# Side-chain swaps in a minibinder for an ABM domain protein

The target is a bacterial ABM domain-containing protein.

Target sequence: MSSKRSVTFTRSRSQNPNEERVMDGNHITVIYKWTAQPGKLDELTTIYRGVTDAMRENEPGAEAVHIYVSEADNALYVRDEFRDAGALGFHLSQTAAAHFPSLLAIATPGPFFFFGEVPEELKQATEQMQLGAEFASHTAGFNR

Starting binder sequence: SVAIEFLFAMVLMSGAMVKVARKRLREAENSKDGDPEEIDDLKRELKKRIKQFKKLVELFDRLIEEEEEEQ

Folding the sequences together gives this model.
């Protein structure tokens, strides 16, 4: 029996929204932390909600952004999902740069984890910032 | 280009880091109870950020020159 089981009537995979999607090979995930100065976590959170609002409004290439608060660490953890390196560059040059001074006044950034295929020259420029940037290429995974 | 946009962002953010490091050092030096070890740490941080900023500006200028030569 080399053919697939006839479970069409019990094993449908057609238009199911749970089907795995192939990740674009250019996708970039950035995971990073902002540690607030003592007593500044609420202010940091307020500023970063403004960042996420700006991303939602202005950055169609930012496919997701989520912020997570840790009171124990006095910090925010952020997960950004970008369509490609161009979307990441747009975010950094526009929204991130515009908010960076106000964030730096009350918090410290880093480390930063870049997952995906970041062009080598961009990786080197990012490393010059000395904010604890680390890079890893995709090797395996799936999305539902 | 993506490379120009990316490097420009790094220059802007690195410049902001220099400004903050300088402000923190000024505040520590003006403090009545200034801790000498903290001041030394802040001086090292400021020197580090200035060096980093100058390097990023140098890389940005080089990239701009290369793009102009390709025209």
């Amino acid at each position: 029996m080399s053919s697939k089981r006839s479970v069409t009537f019990t094993r449908s995979r057609s238009q199911n929204p749970n089907e795995e999607r192939v990740m674009d090979g250019n996708h970039i995930t950035v995971i990073y932390k902002w540690t607030a100065q003592p007593g500044k976590l609420d202010e940091l959170t307020t500023i970063y909600r403004g960042v996420t609002d700006a991303m939602r409004e202005n950055e169609p290439g930012a496919e997701a952004v989520h912020i997570y608060v840790s009171e124990a660490d006095n910090a925010l953890y952020v997960r950004d999902e970008f369509r490609d390196a161009g979307a990441l560059g747009f975010h950094l040059s526009q929204t991130a740069a515009a908010h960076f001074p106000s964030l730096l006044a009350i918090a410290t950034p880093g480390p930063f984890f870049f997952f995906g295929e970041v062009p080598e020259e961009l990786k080197q420029a990012t490393e010059q910032m000395q904010l604890g940037a680390e890079f890893a290429s995709h090797t395996a995974g799936f999305n539902r | 280009s993506v490379a120009i946009e990316f490097l420009f962002a790094m220059v802007l953010m690195s410049g902001a880091m220099v400004k903050v490091a300088r402000k923190r050092l000024r505040e520590a030096e003006n403090s009545k109870d200034g801790d000498p070890e903290e001041i030394d740490d802040l001086k090292r941080e400021l020197k580090k950020r200035i060096k980093q900023f100058k390097k990023l500006v140098e890389l940005f200028d080089r990239l701009i020159e290369e793009e102009e030569e390709e025209q």

All structures here are computed, so every effect on binding is a prediction rather than a measurement.

## Design 1: V20P

Problem: In the model, does V20P in the binder's first helix tighten or loosen the complex?

Solution: It loosens the modelled complex. V20 rests against target L104, which proline hardly reaches. Proline also lacks a backbone NH and may disturb the helix. The starting sequence remains the template, the best design so far.

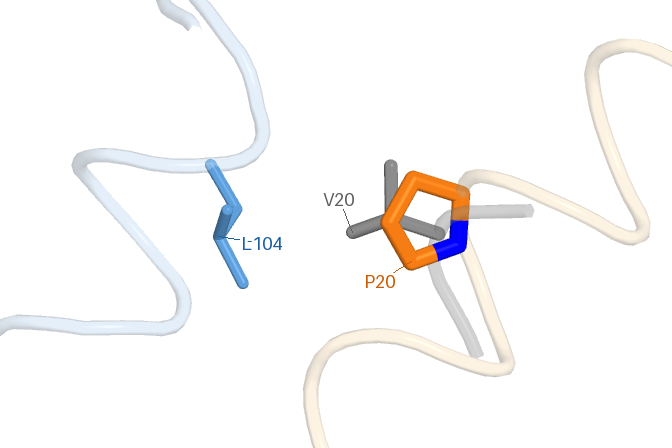
V20P beside target L104, with the old side chain gray, the new one orange and target residues blue. Here and below, any dashes link polar atoms that lie close in one sampled model; the text follows the consensus of the predictions, so the two can differ.

## Design 2: S14Y

Problem: Does S14Y in helix 1 damage predicted binding?

Solution: It does; predicted binding suffers badly. The small serine sits against target M129, and with tyrosine the model cannot place the binder reliably. There is probably too little room for a ring.

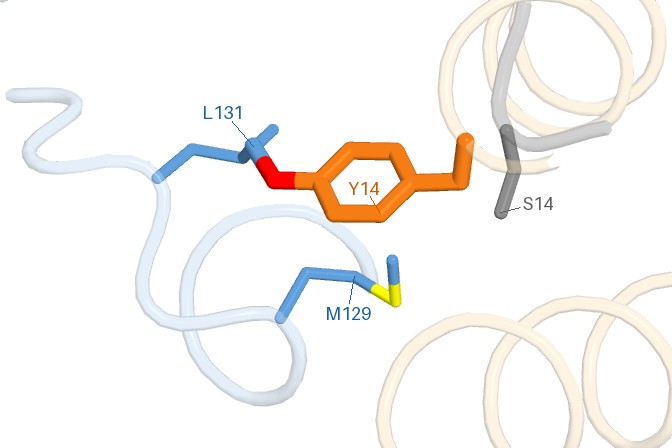
S14Y with target M129 and L131.

## Design 3: L12M

Problem: With L12M in helix 1, is predicted binding increased, decreased or unchanged?

Solution: Decreased. Leucine leans on target A97, while methionine only grazes it. Binder M10 picks up target L92, but the flexible replacement may simply fit this spot less well than branched leucine.

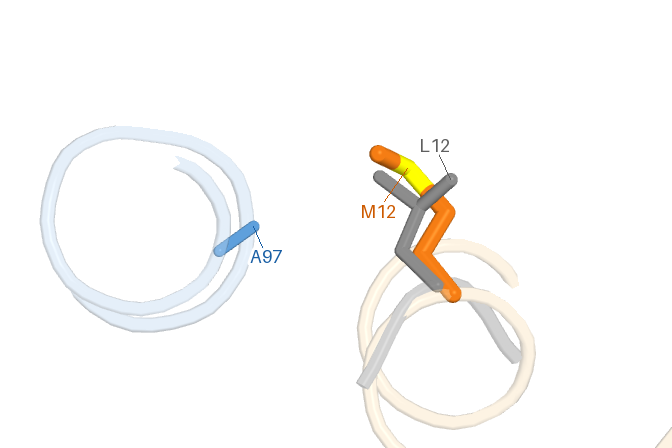
L12M with target A97.

## Design 4: M17F

Problem: Is M17F in helix 1 a predicted improvement over the template?

Solution: Yes, an improvement, and it becomes the template. Phenylalanine keeps methionine's contacts with target F100, L104 and L131 and adds P109 and M129. A broad, rigid ring seems to fill this hydrophobic patch more completely.

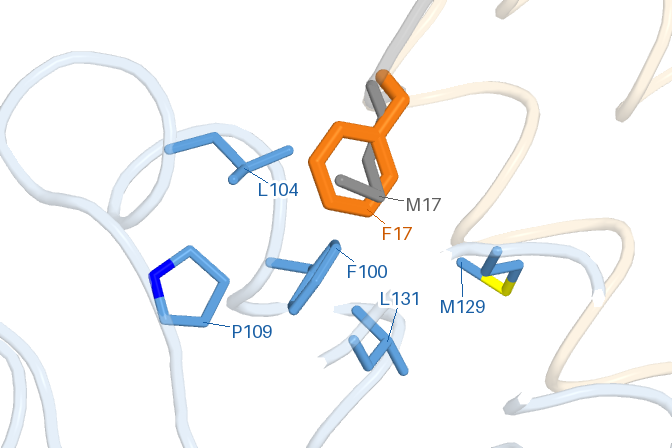
M17F among target F100, L104, P109, M129 and L131.

## Design 5: F6Q

Problem: Does F6Q in helix 1 tighten or loosen the modelled complex?

Solution: It loosens it. F6 lies among target A85, L88, G89, L92, P119 and L122. Glutamine hydrogen-bonds to the A85 backbone and retains G89 and L122, but gives up the rest. The new bond apparently cannot pay for putting a polar group in a greasy site.

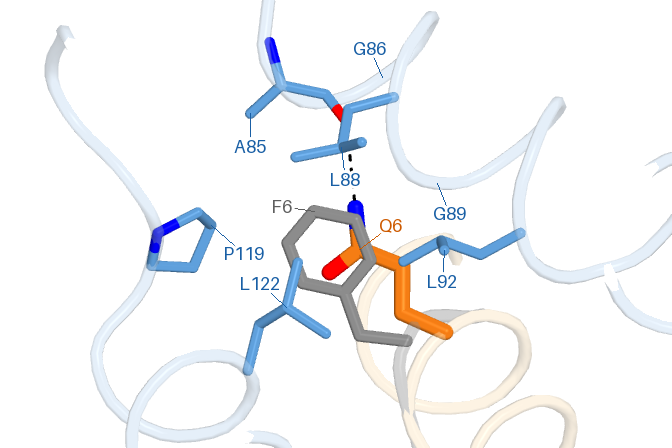
F6Q with target A85, L88, G89, L92, P119 and L122.

## Design 6: E5S, S14L and R49F

Problem: Do E5S and S14L in helix 1, with R49F in helix 2, damage predicted binding?

Solution: They do, severely, and no reliable bound arrangement emerges. In the template, E5 touches target G89 and hydrogen-bonds to S93, S14 meets target M129, and R49 bonds to that residue's backbone. Crowding at position 14 would echo Design 2, but the swaps cannot be separated here.

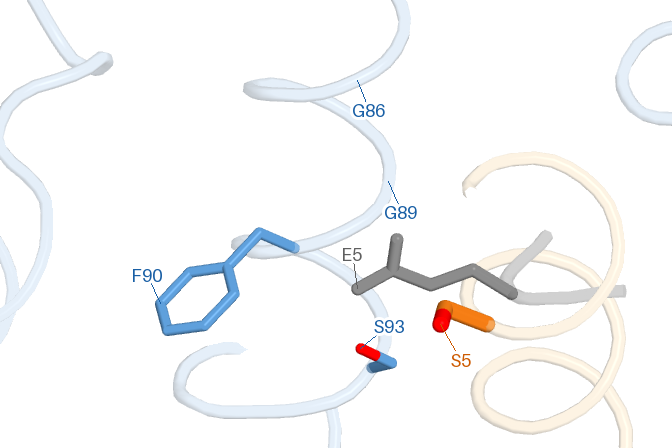
E5S, overlaid on the earlier design's pose, with target G86, G89, F90 and S93.

## Design 7: M13Y

Problem: Does M13Y in helix 1 leave predicted binding increased, decreased or unchanged?

Solution: Increased, so the swap joins the template. Tyrosine keeps methionine's contacts with target L92, A96 and F100, adds A97, and hydrogen-bonds to the L92 backbone. It likely succeeds by adding a polar anchor without sacrificing hydrophobic coverage. Nearby, binder A16 now meets target F100, while binder L12 leaves A97.

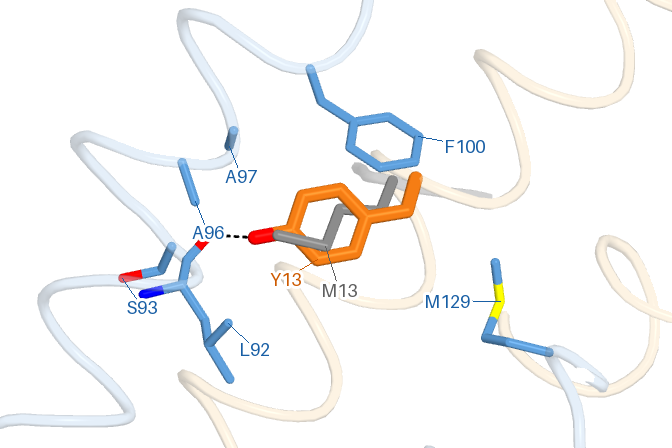
M13Y with target L92, S93, A96, A97, F100 and M129.

## Design 8: A16R

Problem: Is the A16R variant in helix 1 expected to improve on the template?

Solution: No, it's a large step backward. Alanine touches target F100, and arginine extends to P101 and L104 as well. The extra contacts do not explain the loss, though forcing a long, charged group against a nonpolar surface could.

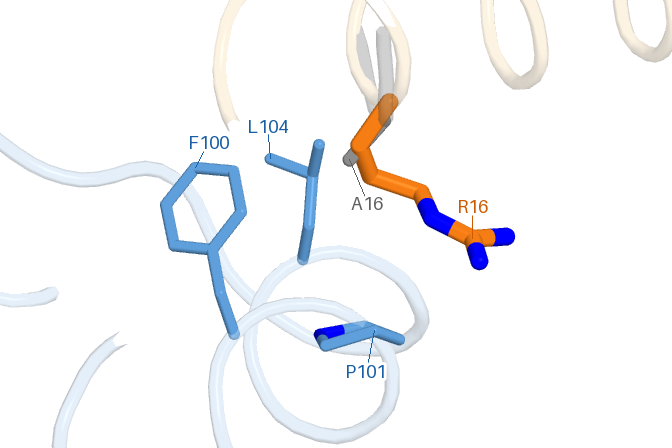
A16R with target F100, P101 and L104.

## Design 9: E5L, V20A and K48G

Problem: In the model, do E5L, V20A and K48G together tighten or loosen the complex?

Solution: They loosen it. L5 stays against target G89 but cannot make glutamate's hydrogen bond to the F90 backbone. A20 scarcely reaches target L104. In helix 2, G48 loses lysine's bond to target Q130, and glycine tends to destabilize helices. Any of these could contribute.

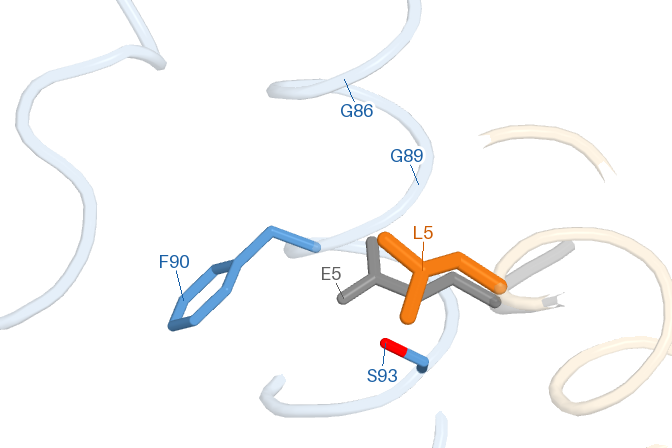
E5L with target G86, G89, F90 and S93.

## Design 10: R49F

Problem: Does R49F alone harm predicted binding?

Solution: It does. Arginine donates a hydrogen bond to the backbone of target M129, whereas phenylalanine finds no lasting partner. Binder K48 and L56 also lose their contacts with target Q130 and A125, respectively. The arginine may help seat helix 2, and its removal could account for part of the drop in Design 6.

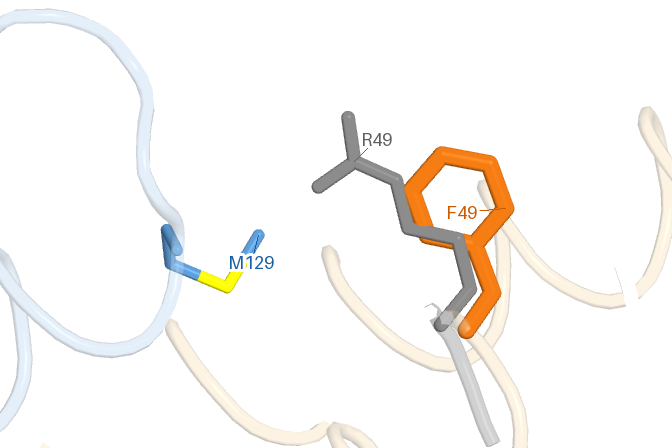
R49F with target M129.

## Design 11: E5I, F6L and F17L

Problem: With E5I, F6L and F17L in helix 1, is predicted binding increased, decreased or unchanged?

Solution: Decreased. I5 loses the bond to the target's F90 backbone, and L6 gives up target A85 and L92 while gaining P119. L17 retains only L104 from the patch that phenylalanine covers. That retreat is a plausible cause, although no swap is isolated.

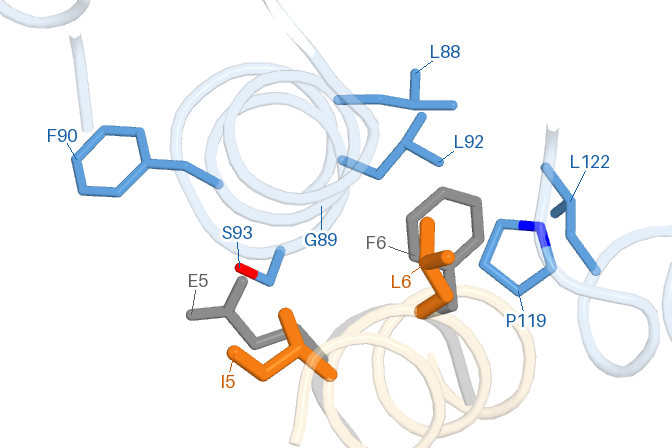
F6L and E5I with target L88, G89, F90, L92, S93, P119 and L122.

## Design 12: F17R

Problem: Is F17R a predicted improvement over the template?

Solution: No, it's a step backward. Arginine still meets target L104 and M129, even bonding to the M129 backbone, but abandons F100, P109 and L131. As with F6Q, a hydrogen bond appears to be a poor trade for hydrophobic coverage.

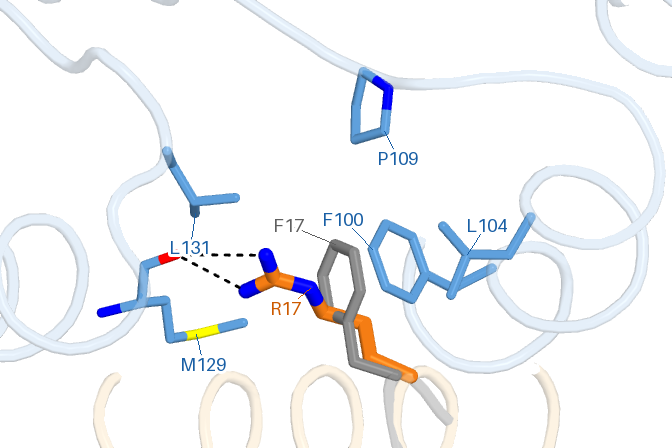
F17R with target F100, L104, P109, M129 and L131.

## Design 13: M10I

Problem: Does M10I in helix 1 tighten or loosen the computed complex?

Solution: It loosens it. Methionine reaches A125 and T126 on a target helix, while isoleucine touches M129 instead. Both side chains are hydrophobic, so the difference probably lies in methionine's longer, unbranched shape.

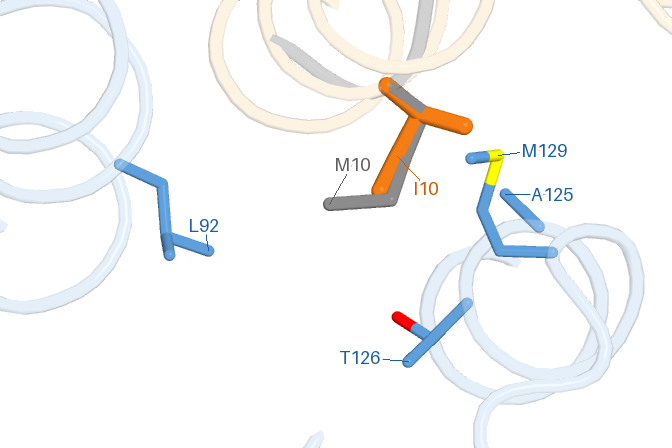
M10I with target L92, A125, T126 and M129.

## Design 14: E5L, L59M and F60Y

Problem: Does E5L, combined with L59M and F60Y in helix 2, damage predicted binding?

Solution: It doesn't; predicted binding improves, and all three swaps enter the template. M59 reaches target Q124, where leucine has no steady partner. Neither residue at position 60 engages the target consistently. L5 keeps target G89 but loses the F90 backbone bond, and binder K48 loses its bond to target Q130.

The Q124 contact may help, but the credit belongs to the set. Since E5L also appears in Design 9, it evidently does not decide the outcome alone.

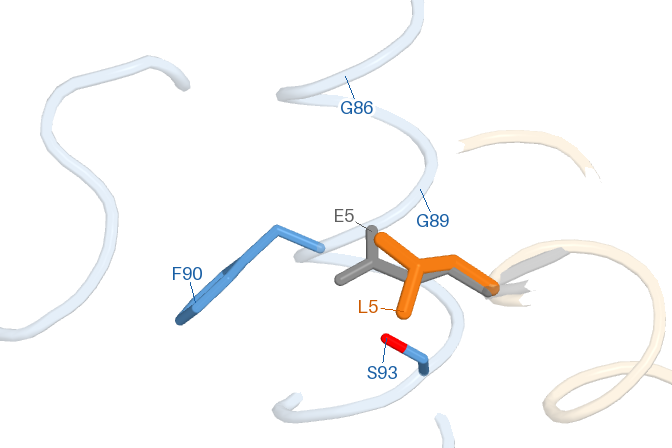
E5L with target G86, G89, F90 and S93.

## Design 15: L5Y, Q52F and L56P

Problem: Do L5Y, Q52F and L56P leave predicted binding increased, decreased or unchanged?

Solution: Sharply decreased. Y5 touches target G89 just as leucine does, but helix 2 loses much of its grip. F52 trades glutamine's bond to the target's Q128 backbone and its M129 contact for Q130. P56 lets go of target A125, Q128 and M129. A proline-distorted helix is a reasonable suspect, though it is not tested separately.

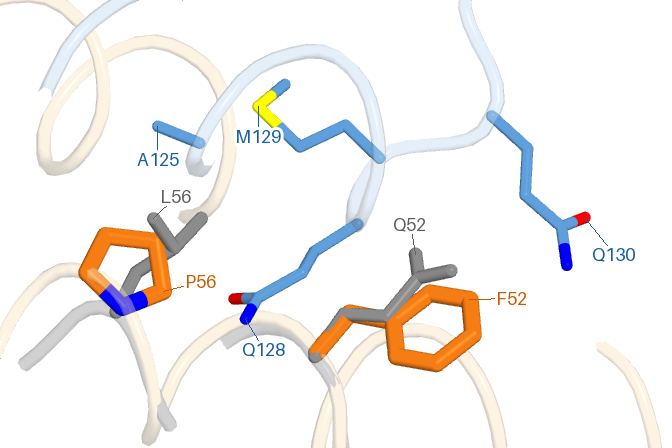
Q52F and L56P with target A125, Q128, M129 and Q130.

## Design 16: Y13R

Problem: Is Y13R expected to bind better than the template?

Solution: No, it's a major step backward, with no dependable placement of the binder. Tyrosine covers target L92, A96, A97 and F100 and bonds to the L92 backbone. Arginine can also donate hydrogen bonds, but its charge is probably costly in this nonpolar site.

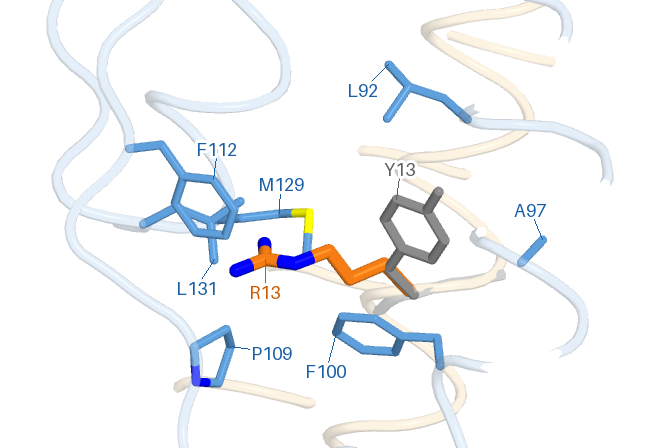
Y13R, overlaid on the earlier design's pose, with target L92, A97, F100, P109, F112, M129 and L131.

## Design 17: F6I

Problem: In the model, does F6I tighten or loosen the complex?

Solution: It tightens it, and the swap is carried forward. Isoleucine keeps target G89, P119 and L122 while shedding A85, L88 and L92, so the contacts alone do not explain the gain. A compact hydrophobic side chain may let the helix settle more comfortably.

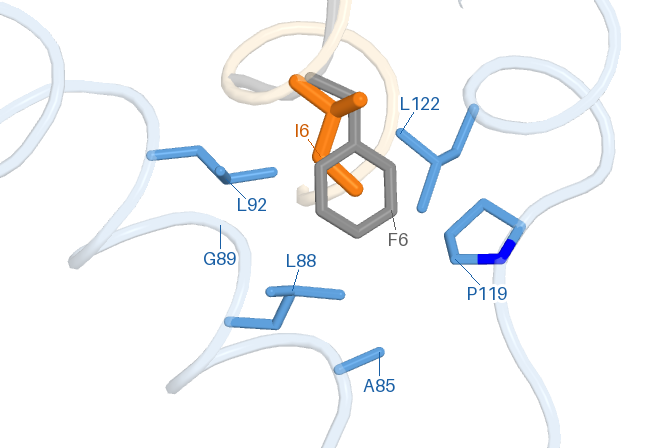
F6I with target A85, L88, G89, L92, P119 and L122.

## Design 18: I6A

Problem: Does I6A damage predicted binding?

Solution: It does; predicted binding suffers. Alanine holds on to target L122 but loses G89 and P119, and neighboring binder L7 shifts from target E121 to A125. A lone methyl group likely leaves the site underfilled, so the template keeps isoleucine.

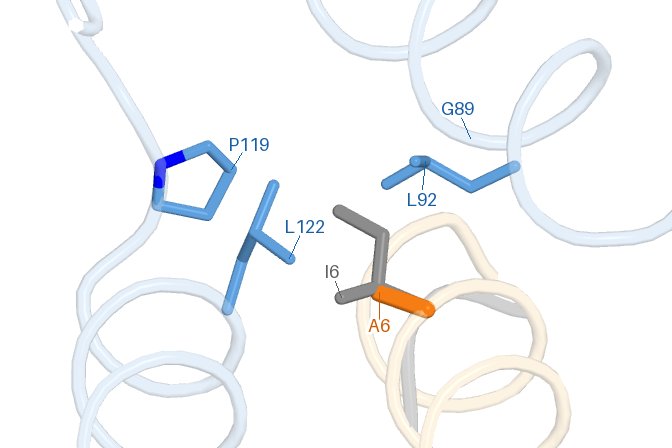
I6A with target G89, L92, P119 and L122.

## Design 19: S14A

Problem: With S14A, is predicted binding increased, decreased or unchanged?

Solution: Essentially unchanged, and the template keeps serine. Alanine sits against target M129 just as serine does. Alongside the tyrosine and leucine variants, this suggests that small size matters here more than the hydroxyl.

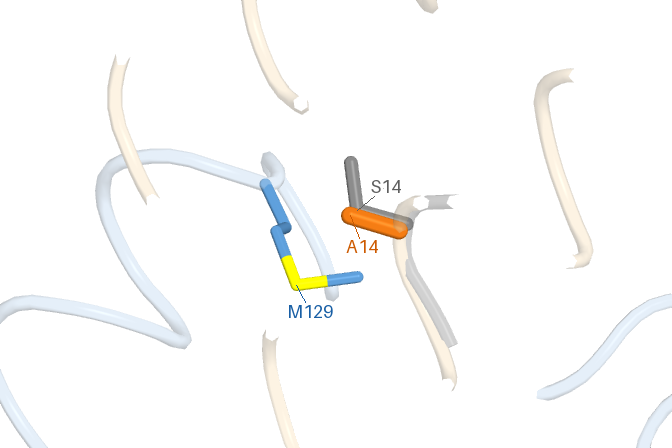
S14A with target M129.

## What this target wants from a binder

The best design overall is Design 17, which carries E5L, F6I, M13Y, M17F, L59M and F60Y. It is predicted to bind far better than the starting sequence, with a confidently modelled interface.

Final binder sequence: SVAILILFAMVLYSGAFVKVARKRLREAENSKDGDPEEIDDLKRELKKRIKQFKKLVEMYDRLIEEEEEEQ

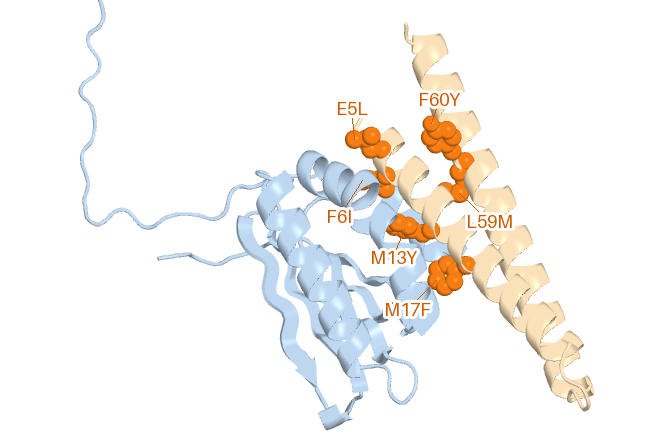
The final complex, with the target pale blue, the binder pale orange and side chains that differ from the start as orange spheres.

The predictions favor a hydrophobic face on binder helix 1, with aromatics at positions 13 and 17. Y13 covers target L92, A96, A97 and F100 while bonding to the L92 backbone, and F17 spans target F100, L104, P109, M129 and L131. Position 6 does best with a mid-sized isoleucine against target P119 and L122, and position 10 prefers methionine to isoleucine near target A125. Leucine at 12 and valine at 20 are worth keeping, while positions 14 and 16 appear to need small side chains.

On helix 2, the models favor retaining R49, although its hydrogen bond is not evident in the final complex. Q52 bonds to the target's Q128 backbone, and L56 and M59 lie against the target helix bearing Q124, A125 and M129, though these binder positions are only tested in combinations.

The predictions argue against proline in the contacting helices, bulk at 14, arginine at 13, 16 or 17, and glutamine or alanine at 6. They favor a new hydrogen bond when the hydrophobic fit around it is preserved.